Mutating a nanobody against a bacterial PD(D/E)XK endonuclease domain protein

A lone tyrosine is the only aromatic residue in this site, a mostly helical, charge-rich patch on a bacterial PD(D/E)XK endonuclease domain-containing protein. The binder is a 120-residue nanobody. All structures and binding outcomes here are computed predictions, not measurements.

Target: MIERANAFNTGIASEYLVLHKLYRLGLEAHLSQGNKKSIDIRVVLNDQKTLSIDVKSVRGYSSLIVNNVIARDNHFIVFVVYNNKFDEVGVIPEIFIVPSQDVVTLLTDFSGQKRIMKGKILDYKDKWEILRG

Starting nanobody: EVQLLESGGGEVQPGGSLRLSCAASGFTSSYYRMSWYRQAPGKQREWVSVINPDGGTAYAESVKGRFTISRDNAKNTLYLQMSSLRAEDTAVYYCAKRDFLSRGPPEVYWGQGTLVTVKP

Structure prediction before any mutation:
Amino acid sequence: MIERANAFNTGIASEYLVLHKLYRLGLEAHLSQGNKKSIDIRVVLNDQKTLSIDVKSVRGYSSLIVNNVIARDNHFIVFVVYNNKFDEVGVIPEIFIVPSQDVVTLLTDFSGQKRIMKGKILDYKDKWEILRG
Amino acid sequence: EVQLLESGGGEVQPGGSLRLSCAASGFTSSYYRMSWYRQAPGKQREWVSVINPDGGTAYAESVKGRFTISRDNAKNTLYLQMSSLRAEDTAVYYCAKRDFLSRGPPEVYWGQGTLVTVKP
Repeated sequence: MIERANAFNTGIASEYLVLHKLYRLGLEAHLSQGNKKSIDIRVVLNDQKTLSIDVKSVRGYSSLIVNNVIARDNHFIVFVVYNNKFDEVGVIPEIFIVPSQDVVTLLTDFSGQKRIMKGKILDYKDKWEILRG
Repeated sequence: EVQLLESGGGEVQPGGSLRLSCAASGFTSSYYRMSWYRQAPGKQREWVSVINPDGGTAYAESVKGRFTISRDNAKNTLYLQMSSLRAEDTAVYYCAKRDFLSRGPPEVYWGQGTLVTVKP
């Protein structure tokens, strides 16, 4: 269906955008392959520390569906919001880097579907440094 | 000056209970996301629980149902009520404040920790 194809393309584009940013920040990062549960990117900080990142994205403005997130150490959700400008390839989307522990406290339940509202995560915009410590 | 002082640790038998306190000074703790962490000997520090300014809470899976985070705004104090304690809960427990500043990395402030020992 057109809606499923759009969600797939948005997700793929967002994963590569996040990976791009990580490399530009000097971080060793790898995309996950296969059926890994809610882990899209693994970041290697040193020989003894790795992080996991799940990328959630939306073409619109204000909320993202966030199902099945479990709060744990060294696991982050990165939200990518296109503000209805996904098709404008020169426009940089908004990116929010949020610890999974914080995400689970910020969810709003809409008839059994859990969402995070952009207004709840504004403090996390472009906070890439949170990955280092 | 931000200071965090944990207390309430001690020795307890399996199945027992303890309440940890974290006295905050130099800031109003109810305005911030406050957390408990713990570190067992030879292990990395791990997250235990968080409470946000509007009262929302979350827990690590290993403590869910047994531990309760709360705070007393009048006393500027964070609590961790621990029950059904197990040997694997033995650790130094720390409270933490994370502050998102307009520039630079987020600042994290730690207390000195309080030791909880659950006898085998």

At the start, binder R33 in CDR1 forms a salt bridge with target D102 and hydrogen bonds to target T105 and that tyrosine, Y124. Framework W47 rests against target A71 and Q101, while CDR3 lies along target Y124, K127, E129 and I130. Each variant is built on and compared with the reference, meaning the best design so far.

1. L101W/G104Y is predicted to bind more loosely than the reference. In CDR3, binder L101 makes a backbone hydrogen bond with target K127, and G104 grazes target E129. The variant has no reliable pose, so I can only infer that the loop accommodates these large rings poorly.

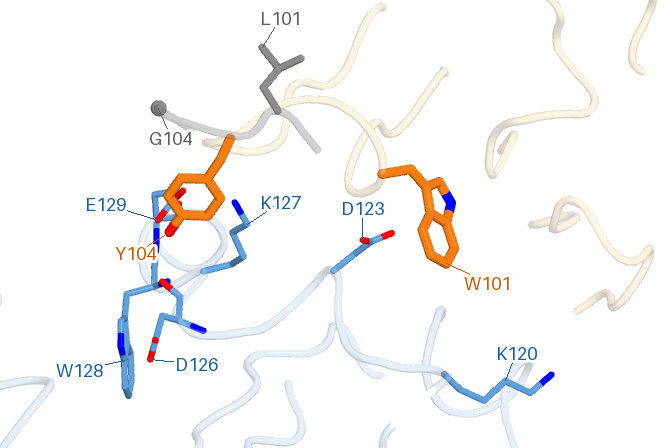
L101W/G104Y laid onto the reference pose near target K127 and E129, with old side chains gray, new ones orange and target residues blue. The close-ups each come from a single predicted structure, whose polar contacts are dashed; the text counts only contacts that most of the models share.

2. When you put F100D/S102Y/P105A into the binder, predicted affinity falls. Binder F100 covers target Y124 and I130, S102 brushes target K127, and P105 leans on target E129. The variant cannot be placed confidently. Swapping a ring for a carboxylate against nonpolar surface is a plausible cause.

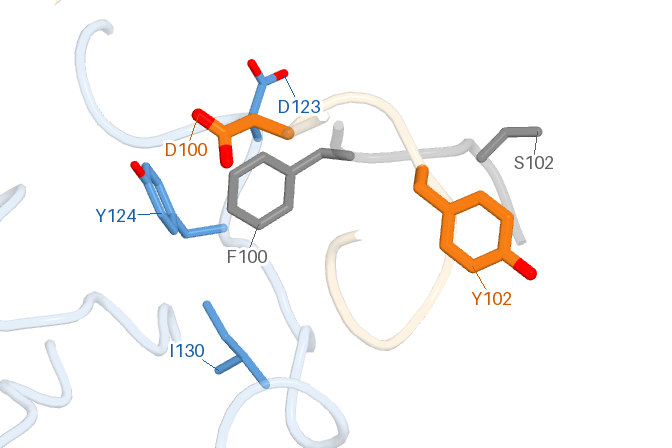
F100D/S102Y overlaid on the reference pose beside target D123, Y124 and I130.

3. For modelled binding, R33T/A58R/G104L/P106S is detrimental. No dependable pose emerges. Threonine cannot reproduce the salt bridge from binder R33 to target D102, and serine offers target I130 less nonpolar surface than binder P106 does. Binder A58 and G104 have only glancing contacts to lose.

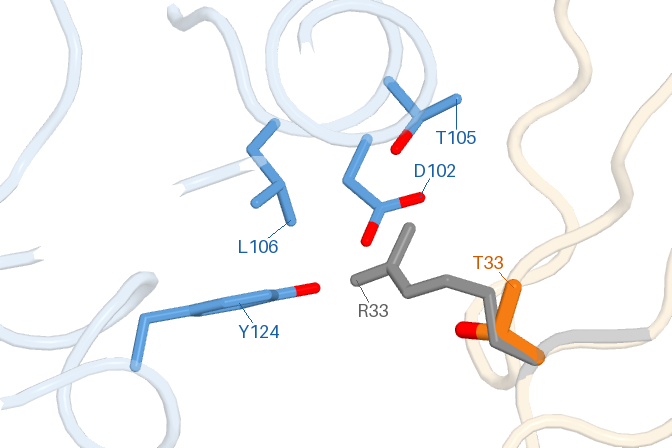
R33T on the reference pose, facing target D102, T105 and Y124.

4. With V50S/T57N/R98Y in place, computed binding is weaker than for the reference. CDR2 residues V50 and T57 skim target T105, and R98 in CDR3 just reaches target P99, D102 and I130. These light contacts do not explain the loss, and the variant's pose is uncertain.

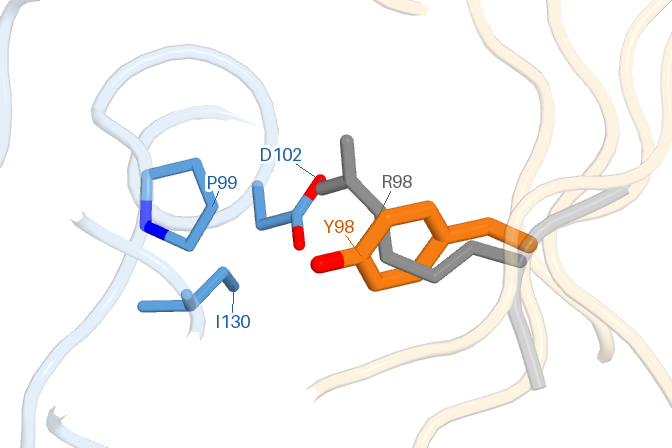
R98Y superimposed on the reference pose near target P99, D102 and I130.

5. Per the model, R33Y/L101S/S102R/R103P probably boosts affinity greatly, and it becomes the reference. Binder Y33 gives up the salt bridge but still lies against target D102 and hydrogen bonds to target Y124. Binder R98 now pairs with D102, so tyrosine may be leaving that acid to a different arginine. The backbone hydrogen bond with target K127 moves from binder position 101 to R102, with P103 alongside, and binder A58 settles onto target V104. No single mutation can be credited.

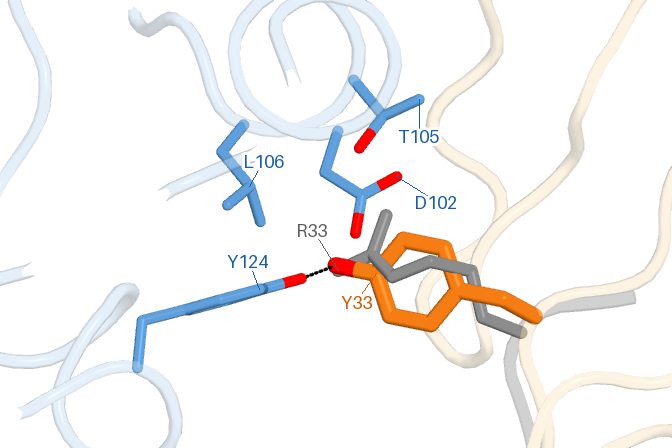
R33Y among target D102, T105, L106 and Y124.

6. In the R98I/P103S variant, predicted recognition of the target is far poorer than in the reference. There is no trustworthy pose. Binder P103 only grazes target K127, so the likelier cost is at binder position 98, where isoleucine cannot form the salt bridge with target D102.

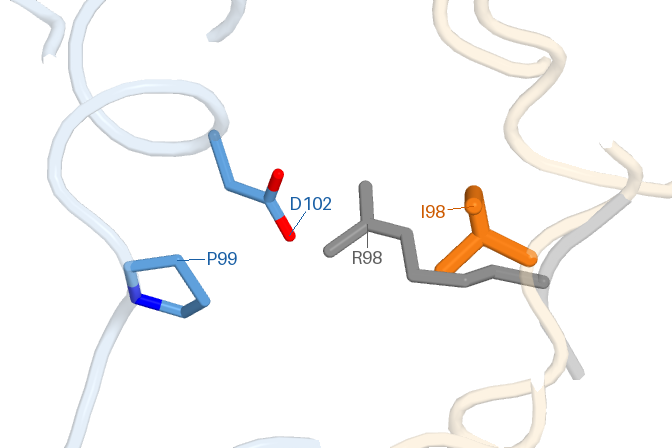
R98I laid onto the reference pose by target P99 and D102.

7. R98H/F100L is expected to bind far more loosely than the reference. Histidine is shorter than arginine and mostly neutral, making it a poor partner for target D102. Leucine also replaces the binder ring resting on target Y124, and without a reliable pose the two effects are hard to separate.

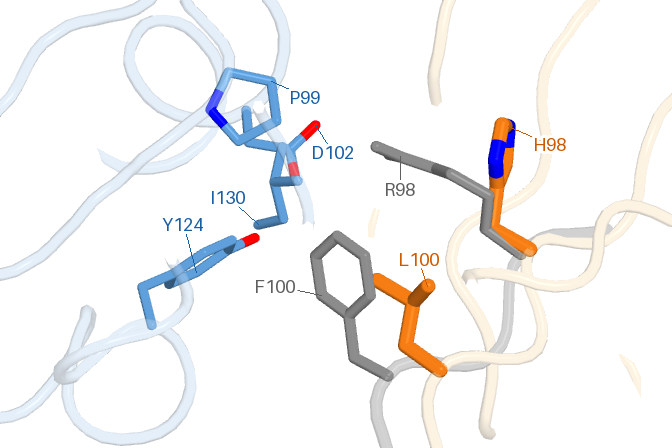
R98H/F100L overlaid on the reference pose with target D102, Y124 and I130.

8. When you put V50D/T57F/A58F into CDR2, predicted affinity falls sharply. Binder V50 sits against target Q101 and A58 against target V104, with T57 at the edge of that helix. No convincing pose remains, perhaps because the rings crowd the helix or the new charge is partly buried.

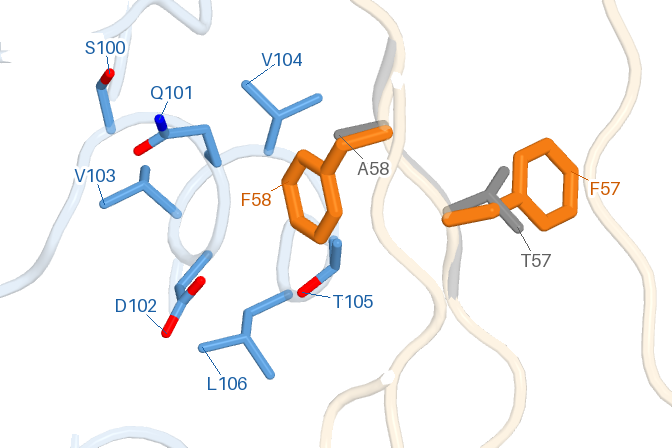
T57F/A58F on the reference pose against target Q101, V104 and T105.

9. For predicted binding, G56N/F100L is beneficial, and both mutations carry forward. Where glycine hardly reaches target T105, binder N56 in CDR2 nestles against it and hydrogen bonds to its backbone. Binder L100 keeps target Y124 and adds target I130 and a backbone hydrogen bond with K127. Leucine is evidently tolerated, which points to R98H as the problem in variant 7.

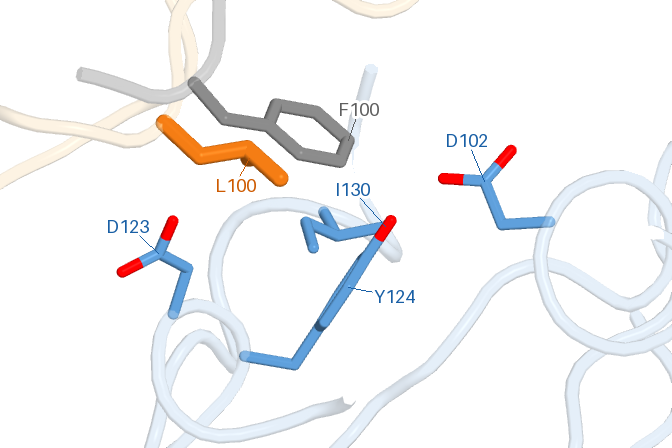
F100L beside target Y124 and I130.

10. With Y33P/G104S in place, modelled binding is far weaker than for the reference. Proline removes the binder ring lying on target D102 and constrains CDR1. Binder G104 scarcely meets target E129, but serine could restrict how CDR3 bends. Both ideas are inferences, as the pose is unresolved.

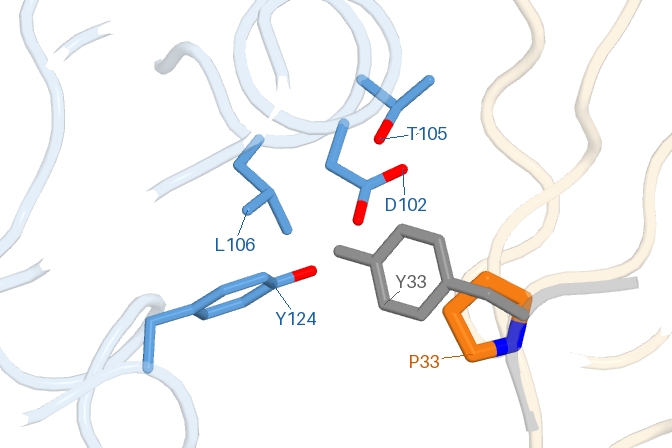
Y33P near target D102, T105 and Y124.

11. Per the model, Y33I/P103A/G104R probably lowers affinity a great deal. Binder I33 still contacts target D102, while A103 leaves target K127, R104 brushes it and P106 moves against it. The binder loses hydrogen bonds from N52 to target T105 and from L100 to target K127, plus the E61 contact with target I70. Such scattered losses suggest that the whole nanobody sits less snugly.

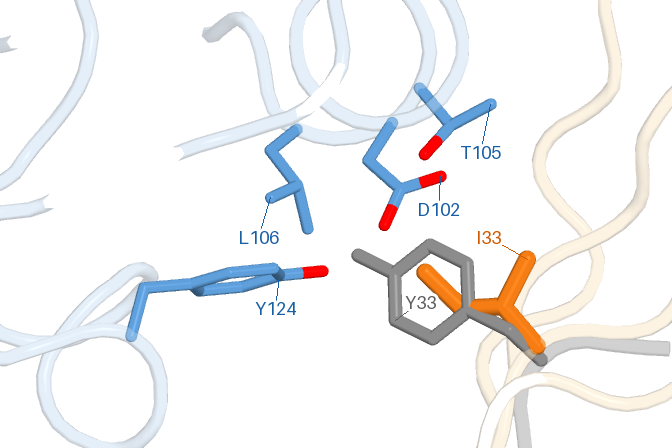
Y33I with target D102, T105, L106 and Y124.

12. In the Y33S/D54E/R98D/L100Y variant, computed recognition is far poorer. The salt bridges from binder D54 to target K120 and from binder R98 to target D102 vanish as the nanobody adopts a different pose. There, binder S33 meets target S62, E54 meets target S57, D98 pairs with target R115, and Y100 lies on a patch including target F110 and M117. Repulsion between binder D98 and target D102 may disfavor the original placement.

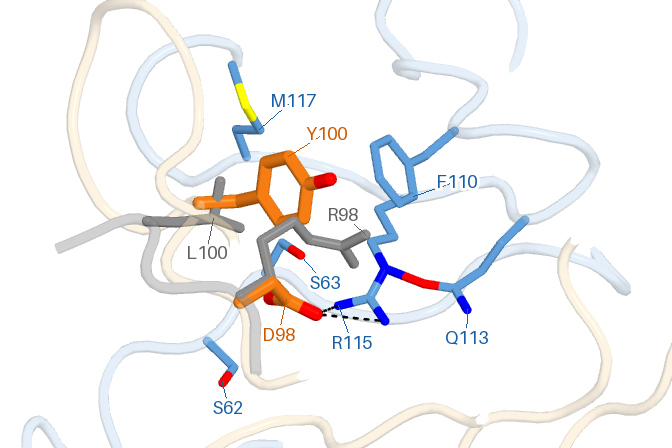
R98D/L100Y near target F110, R115 and M117, with the old binder laid onto the new pose.

13. Y33P/D54E/L100F/G104S comes out far looser than the reference in the prediction. Binder E54 keeps the salt bridge with target K120, F100 covers target P99, Y124 and I130, and S104 gains a backbone hydrogen bond with target K127. However, binder P33 makes no lasting contact and A58 leaves target V104. As in variant 10, Y33P and G104S are both suspects.

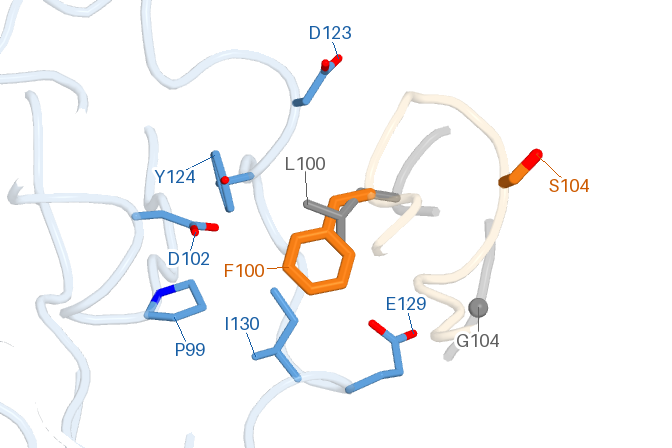
L100F/G104S alongside target P99, Y124, E129 and I130.

14. When you put L100F/P103D into the binder, expected affinity falls. Binder F100 adds target P99, but its backbone hydrogen bond with target K127 passes to binder S101. D103, like the proline, only grazes that lysine and forms no salt bridge. Binder V50 and P105 lose their packing against target Q101 and E129, respectively, possibly because the proline helps hold CDR3 in shape.

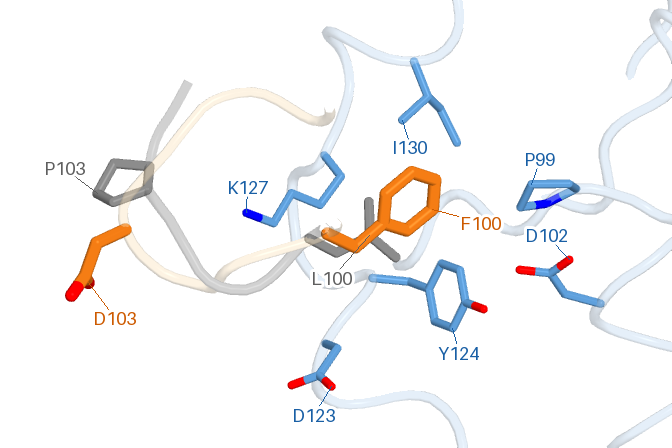
L100F/P103D near target P99, Y124, K127 and I130.

15. For modelled binding, L100F/R102S is about neutral, so the reference stays. Either residue at binder position 100 covers target Y124 and I130, and both mutated positions keep their backbone hydrogen bonds with target K127. The arginine side chain therefore looks dispensable, and P103D becomes the likelier cause of the drop in variant 14.

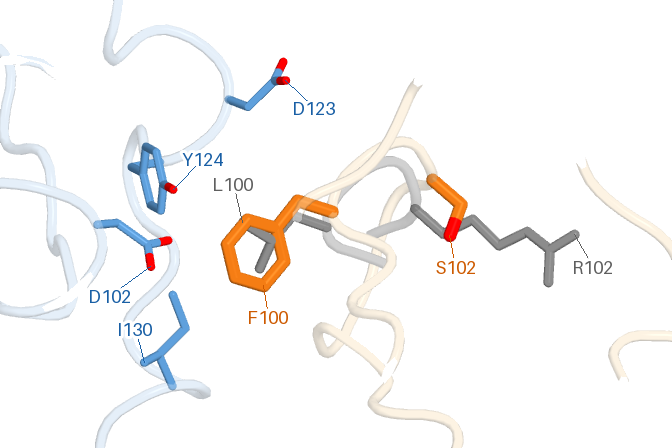
L100F/R102S beside target D123, Y124 and I130.

16. With V50I/Y59T/L100Q in place, predicted binding is stronger than for the reference, and all three are kept. Binder Q100 retains target Y124 and the backbone bond with K127, but no longer covers I130. In CDR2, I50 touches target Q101 more lightly than valine does, and T59 loses a faint contact with target A71. Elsewhere, binder Y33 regains its hydrogen bond to target Y124 and W47 adds target R72, while P106 leaves target E129 and I130. A small reseating may be responsible, though these mixed changes do not settle it.

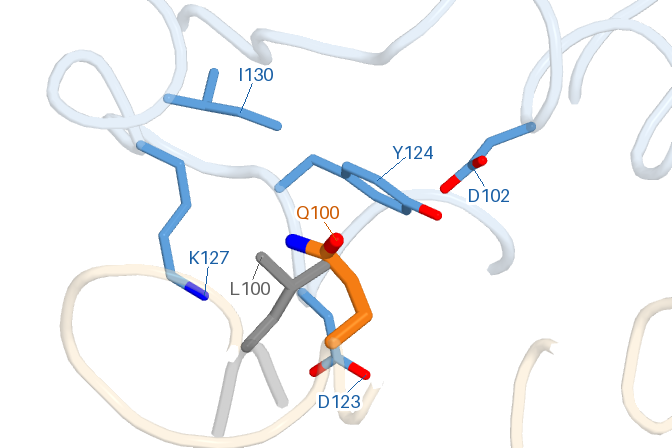
L100Q among target Y124, K127 and I130.

The best design overall is variant 16, which carries R33Y/V50I/G56N/Y59T/F100Q/L101S/S102R/R103P. It has a confidently modelled interface and is predicted to bind far better than the start.

Final nanobody: EVQLLESGGGEVQPGGSLRLSCAASGFTSSYYYMSWYRQAPGKQREWVSIINPDGNTATAESVKGRFTISRDNAKNTLYLQMSSLRAEDTAVYYCAKRDQSRPGPPEVYWGQGTLVTVKP

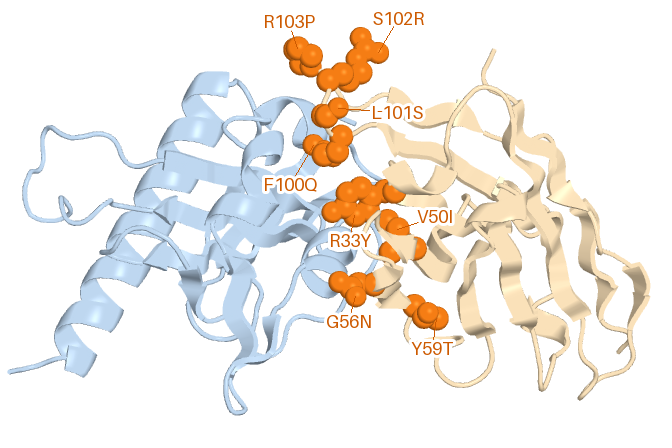
The final complex, with the target pale blue, the binder pale orange and side chains that differ from the start as orange spheres.

So what does this target want? Since every variant combines mutations, preferences at single positions are inferred. The predictions favor a binder with arginine at 98 to pair with target D102, and tyrosine at 33 to lie against that acid and hydrogen bond to target Y124. In CDR2, they favor asparagines at 52 and 56 for target T105, an acid at 54 for target K120, and a small residue at 58 against target V104. Framework W47 and E61 hold the target loop spanning I70 to D73.

In CDR3, the predictions accept phenylalanine, leucine or glutamine at 100 against target Y124, within a loop that keeps backbone hydrogen bonds with target K127. They argue against replacing binder Y33, R98, P103 or G104, adding bulk at 57 and 58, or placing aspartate at 50 or 100.